# An antibody against the helices and strands of a nucleotidyl transferase domain

A tryptophan on one helix of the target marked this site, in company with a methionine, a tyrosine and several aliphatic residues, with lysines and glutamates around them. The target was a polymerase nucleotidyl transferase domain-containing protein from Thermodesulfobacteriota, and the binder was an antibody Fv. All the structures and binding outcomes here were computational predictions, not measurements.

Target sequence: MLKRYITELKDILIKLNPYKAILFGSSVSGDFTDESDLDLIVILEKNDMPRNFDERTHNYSWVKEFLKPLNNKVPMDIIVYTKPEWSNFMKADNSFTREVLEKGVVLI

Starting Fv: VH: QVQLEQSGAEVKKPGSSVKVSCKASGPNFDFYVISWVRQAPGQGLEWMGRIFPLLDTINYAQKFQGRVTFTADKSTATSYMELRSLKSEDTAVYYCARILNKGVIRSIDVWGLGTTVTVSS VL: DIVMTQSPLSLPVIPGEPASISCRSSQSLVDDTGFNQLDWYLQKPGQSPQLLIYLASRRASGVPDRFSGSGSGTDFTLTISRVEAEDVGVYYCLQNTPSYPWTFGGGTKLEIK

HC and LC mark the antibody's heavy and light chains, each numbered sequentially, and residues without either prefix belong to the target. Each variant carried one substitution and was compared with the template, the best design up to that point.

## The base of CDR-H3 and the light-chain edge

We began with HC L100R, at a CDR-H3 leucine that had no steady contact with the target. The calculation strongly disfavored it, and no reliable bound arrangement emerged. The leucine may have supported the loop from within, a job poorly suited to a long, charged arginine.

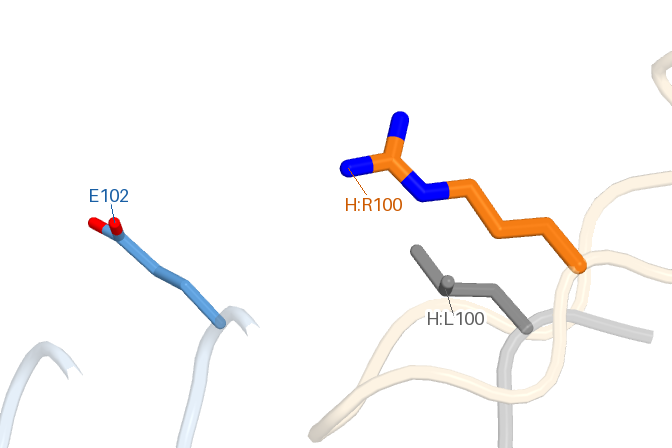
HC L100R near target Glu102, with the old side chain in gray, the new one in orange and the target in blue. Here and below, any dashes link polar atoms that lie close in one sampled model; the text counts only contacts that most of the models share.

LC T33V changed a CDR-L1 threonine that lay against Tyr19 and Trp86 and made a backbone hydrogen bond to Ser87. Predicted binding was stronger, and this variant became the template. Valine kept those contacts and added Lys83, while HC Val104 reached Met90. Exchanging a hydroxyl for a methyl preserved the branched shape and probably suited the aromatic surroundings better.

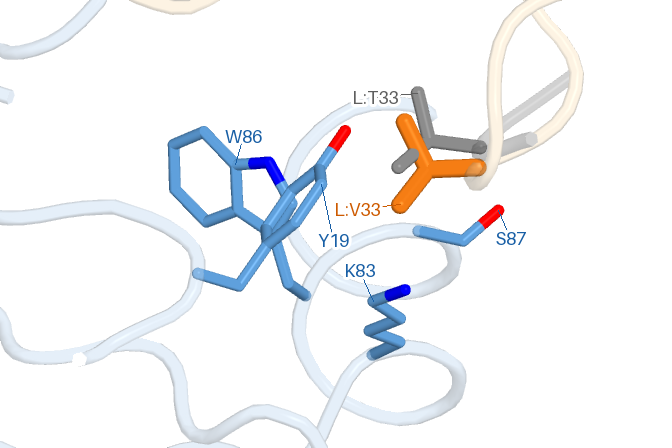
LC T33V with target Tyr19, Lys83, Trp86 and Ser87.

## The strand from Val105 to Leu107 and the neighboring hydrophobic patch

In CDR-H2, HC F52Y added a hydroxyl to a ring that rested on Leu107. The variant underperformed in silico and gave no trustworthy model of the complex. With no new contacts to inspect, we could only suppose that the hydroxyl lacked room or a polar partner.

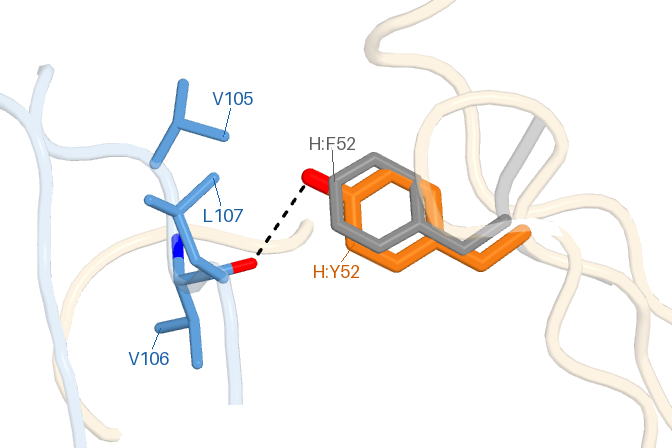
HC F52Y with target Val105, Val106 and Leu107.

HC N101P replaced a CDR-H3 asparagine that touched Val106 and hydrogen-bonded to its backbone through both side chain and main chain. Predicted affinity was lower, and the binding geometry was again uncertain. Proline has neither a side-chain amide nor a backbone NH, so it was probably a poor partner for the edge of this strand.

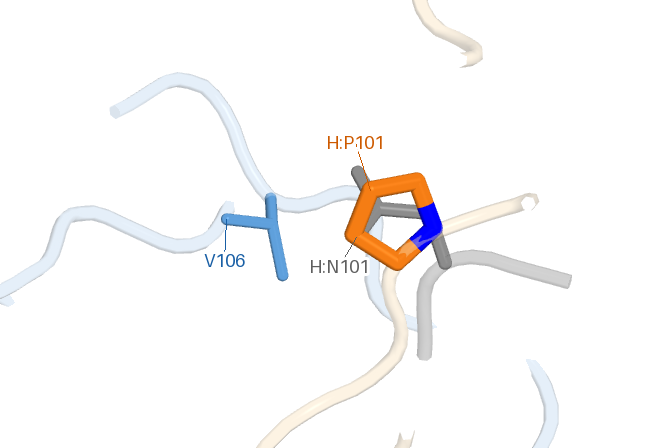
HC N101P with target Val106.

Two residues along, HC G103P replaced a glycine that only grazed Lys20, Ile22, Trp86, Met90, Val100, Gly104 and Val106. The calculation strongly favored this variant, and it became the template, carrying LC T33V with it.

The proline nestled against Ile22, Trp86, Val100, Leu101 and Gly104, and its backbone accepted a hydrogen bond from Lys20. Its neighbors adjusted: HC Val104 drew back from Trp86 and Met90, LC Val33 traded Trp86 for Met90, and LC Asp32 came near the like-charged Glu45. The ring likely filled a hydrophobic hollow that glycine had left vacant, and it may also have stiffened the loop.

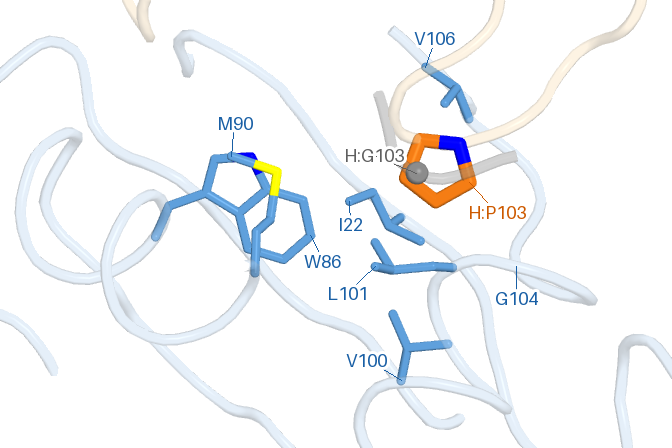
HC G103P with target Ile22, Trp86, Met90, Val100, Leu101, Gly104 and Val106.

## Along CDR-H3 and across to Met90

HC I99T altered a residue at the base of CDR-H3 that made no lasting target contact. Predicted binding was essentially unchanged, so the template stayed. Threonine made no lasting contact either, and its similar branching may have sufficed. In CDR-H1, HC Phe31 lost touch with Leu23 and Phe32 at no evident cost.

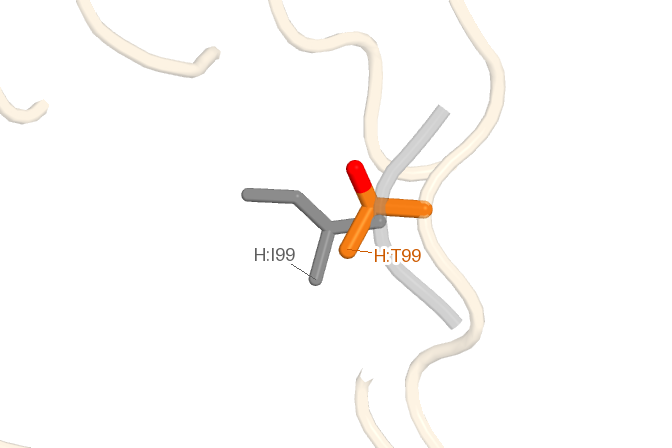
HC I99T, with no target residue close enough to be drawn.

HC K102T shortened a lysine that lay along Glu102 and hydrogen-bonded to its backbone. This was predicted to impair binding. Threonine bonded to the Leu101 backbone instead and touched Glu102 and Lys103. Elsewhere HC Asp56 gained a salt bridge with Lys10, but HC Leu55 lost its hydrogen bond to Lys10 and its contact with Ile6. Lysine's reach and positive charge may have better suited this helix end, where backbone carbonyls lie exposed.

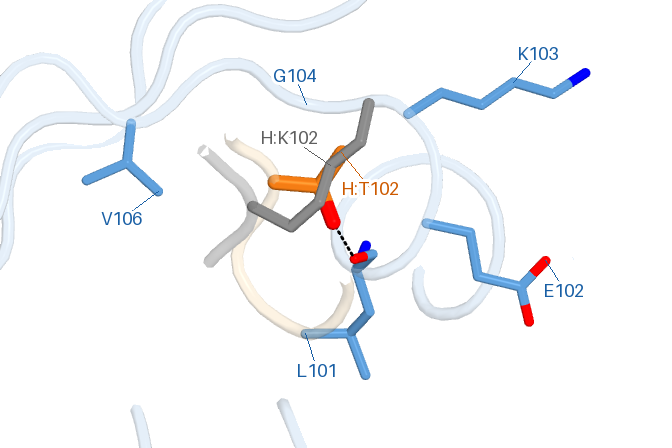
HC K102T with target Leu101, Glu102, Lys103, Gly104 and Val106.

HC V104I enlarged a valine that now only skimmed Met90 and Leu101. The calculation showed no clear preference, and valine was retained. Isoleucine did settle against Met90, while HC Phe31 lost Leu23 and Phe32. An extra contact at this apparently peripheral position brought no net gain.

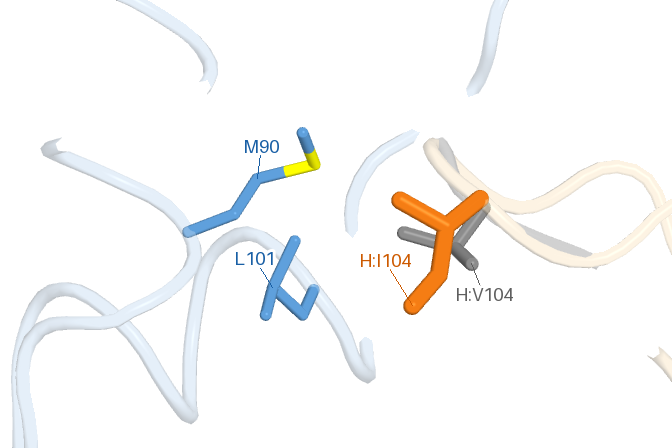
HC V104I with target Met90 and Leu101.

The same methionine was the partner of the CDR-L1 phenylalanine replaced in LC F35K. Here predicted binding was weaker. Lysine found no stable contact, and HC Lys102 lost its hydrogen bond to Glu102. An aromatic face pairs well with methionine's polarizable sulfur, whereas the charged lysine probably preferred solvent.

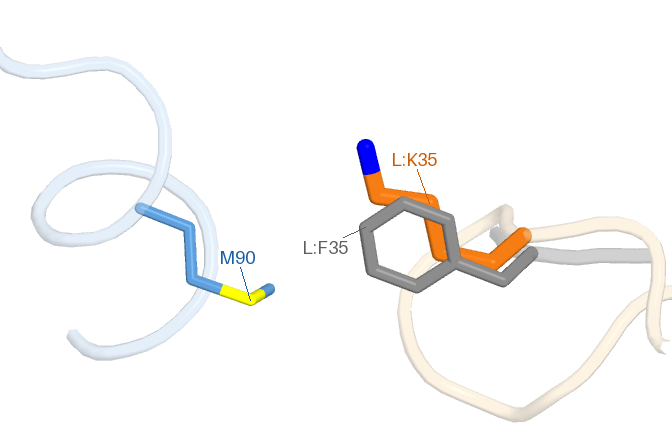
LC F35K with target Met90.

## Val106 and the helix bearing Ile6 and Lys10

HC N101L returned to the asparagine, which in this template touched Val106 and kept one hydrogen bond to its backbone. Predicted affinity was much lower. Leucine still touched Val106 but made no hydrogen bond, HC Phe31 lost Leu23 and Phe32, and HC Leu55 lost Ile6. Although close to asparagine in size, leucine probably could not provide the same polar fit against the strand.

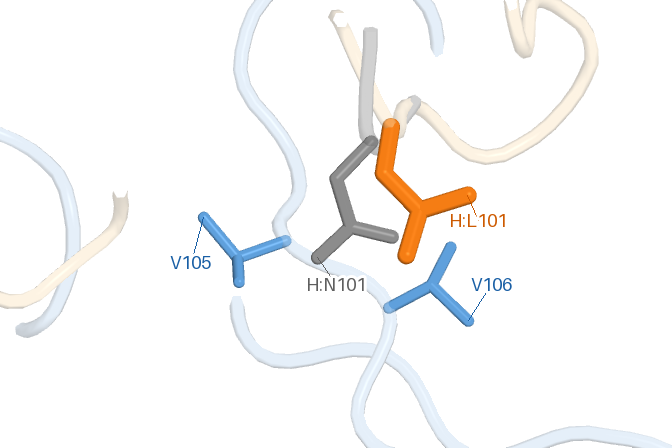
HC N101L with target Val105 and Val106.

In CDR-H2, HC L54Y put an aromatic ring in place of a leucine that leaned on Ile6. The variant was disfavored by the calculation. Tyrosine touched Ile6, Lys10 and Leu107 and hydrogen-bonded to the backbones of the first two. However, HC Leu55 exchanged Ile6 for Ile108, and HC Phe31 shifted from Leu23 and Val28 toward Ile6 and Leu107. The larger residue seemed to have made its contacts by displacing its neighbors.

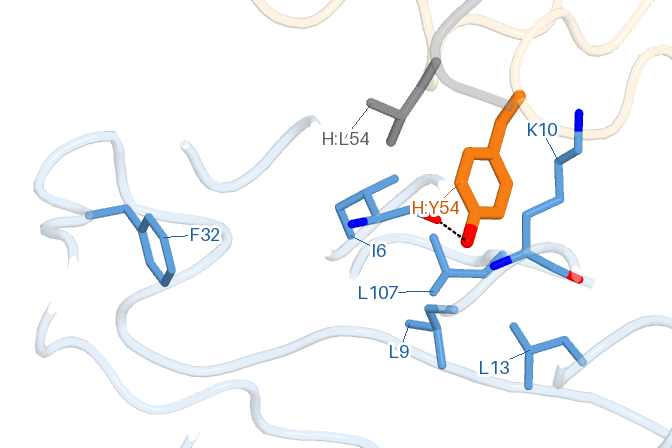
HC L54Y with target Ile6, Leu9, Lys10, Leu13, Phe32 and Leu107.

HC N101V tried a compact, branched side chain in place of the asparagine bonded to Val106. It underperformed by a wide margin in silico. Like leucine, valine kept the nonpolar contact without the hydrogen bond, and HC Phe31 lost Leu23. Simply touching Val106 appeared to be insufficient.

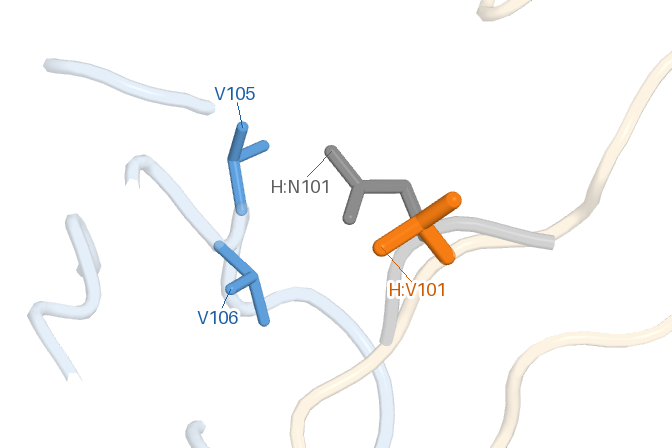
HC N101V with target Val105 and Val106.

HC N101W replaced that same asparagine with a large ring system bearing a hydrogen-bond donor. Predicted binding was far weaker. Tryptophan both touched Val106 and bonded to its backbone, but HC Phe31 lost Leu23 and Phe32, and HC Leu55 lost Ile6. The hydrogen bond alone therefore could not explain the preference for asparagine. Taken together, the substitutions here suggested a need for a side chain that was both small and polar.

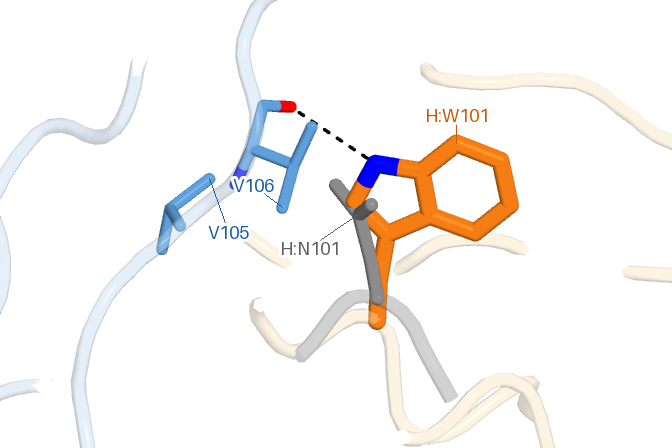
HC N101W with target Val105 and Val106.

## The polar rim

HC D56S removed a negative charge from CDR-H2. The aspartate had formed a salt bridge with Lys10 in the starting design, but it barely reached that lysine in the template. Predicted affinity stayed about level, and the substitution was not kept. Serine was just as loosely engaged, suggesting that the charge contributed little.

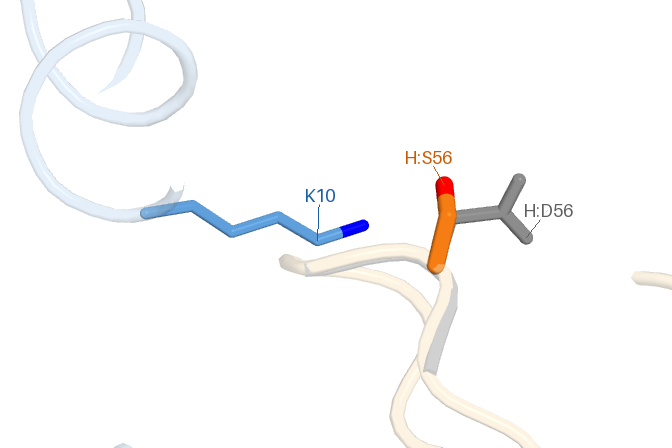
HC D56S with target Lys10.

HC P27K introduced a positive charge in CDR-H1, where the proline only brushed Asp31. The variant performed on a par with the template in silico and was set aside. Lysine formed no stable pair with Asp31, and HC Asp30 lost its salt bridge with Lys3. Such exposed charge pairs probably counted for little in competition with water.

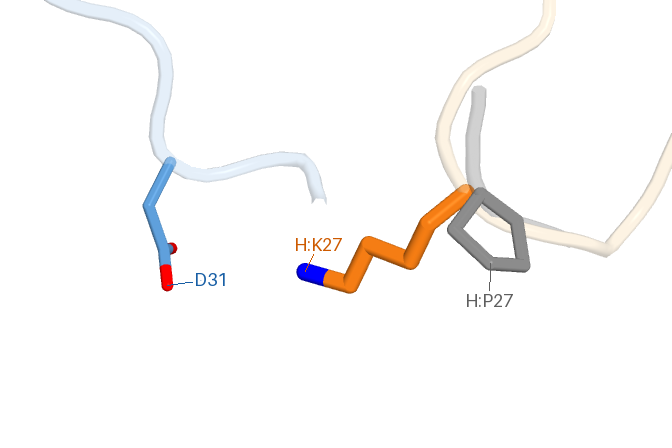
HC P27K with target Asp31.

## The hollow beside Trp86 and the contact at Lys10

HC P103T replaced the proline that sat among Ile22, Trp86, Val100, Leu101 and Gly104 and bonded to Lys20. It was predicted to impair binding. Threonine kept Trp86 and Leu101 and hydrogen-bonded to the backbones of Val100 and Gly104, but it gave up Ile22 and the Lys20 bond. HC Phe31 and HC Leu55 also shed contacts. As in the comparison with glycine, a rigid, nonpolar ring seemed the better fit, even against a residue offering more hydrogen bonds.

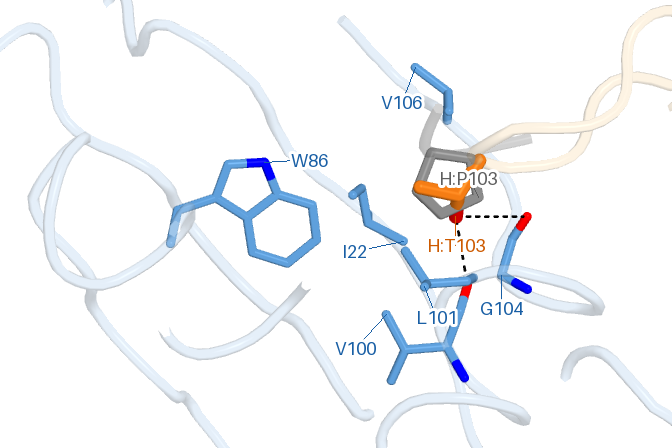
HC P103T with target Ile22, Trp86, Val100, Leu101, Gly104 and Val106.

HC L55G removed a CDR-H2 side chain that spanned Ile6, Lys10 and Leu107, at a position whose backbone also bonded to Lys10. The calculation heavily disfavored it. Glycine scarcely met Lys10, and HC Phe31 lost Leu23, Val28 and Phe32. A restored salt bridge from HC Asp56 to Lys10 did not compensate. Leucine likely anchored this side of the interface by bridging the helix and the strand.

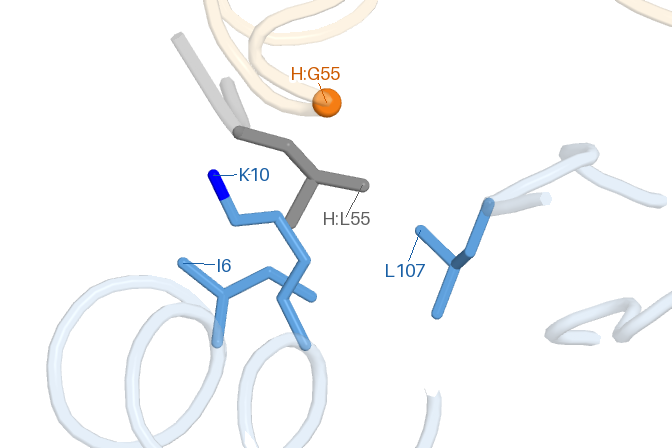
HC L55G with target Ile6, Lys10 and Leu107.

## What this target wants from a binder

The best design carried two substitutions, LC T33V and HC G103P. Its predicted binding was much stronger than that of the starting Fv, and its interface was modelled with confidence.

Final Fv: VH: QVQLEQSGAEVKKPGSSVKVSCKASGPNFDFYVISWVRQAPGQGLEWMGRIFPLLDTINYAQKFQGRVTFTADKSTATSYMELRSLKSEDTAVYYCARILNKPVIRSIDVWGLGTTVTVSS VL: DIVMTQSPLSLPVIPGEPASISCRSSQSLVDDVGFNQLDWYLQKPGQSPQLLIYLASRRASGVPDRFSGSGSGTDFTLTISRVEAEDVGVYYCLQNTPSYPWTFGGGTKLEIK

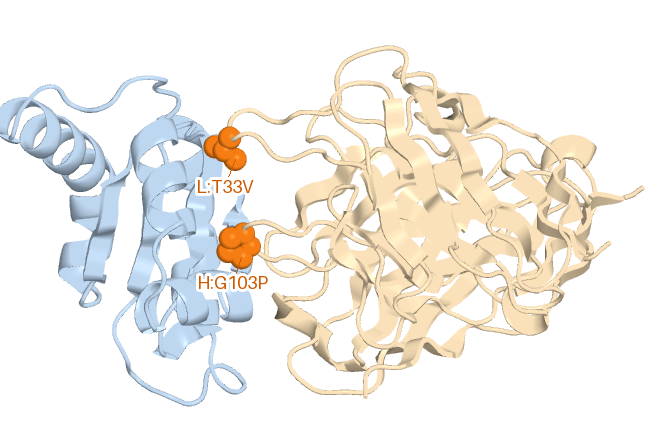
The final complex, with the target in pale blue, the binder in pale orange and the side chains that differ from the start as orange spheres.

At the center, the predictions favored proline at HC 103 in the hydrophobic hollow beside Trp86, a small polar asparagine at HC 101 against the Val106 backbone, and a long lysine at HC 102 reaching Glu102. On one flank they favored nonpolar side chains, with valine at LC 33 by Tyr19 and phenylalanine at LC 35 on Met90. On the other they favored phenylalanine at HC 52 and leucines at HC 54 and 55, covering Ile6, Lys10 and Leu107. HC Phe31 added contacts with Leu23, Val28, Phe32 and Val105, though it was never substituted.

The calculations argued against nonpolar or bulky replacements at HC 101, tyrosine at HC 52 or 54, loss of the side chain at HC 55, and positive charge at LC 35 or HC 100. They were largely indifferent to the substitutions tried at HC 27, 56, 99 and 104. Overall, the predictions favored a close nonpolar fit that preserved the existing backbone hydrogen bonds, and extra polar contacts alone offered no advantage.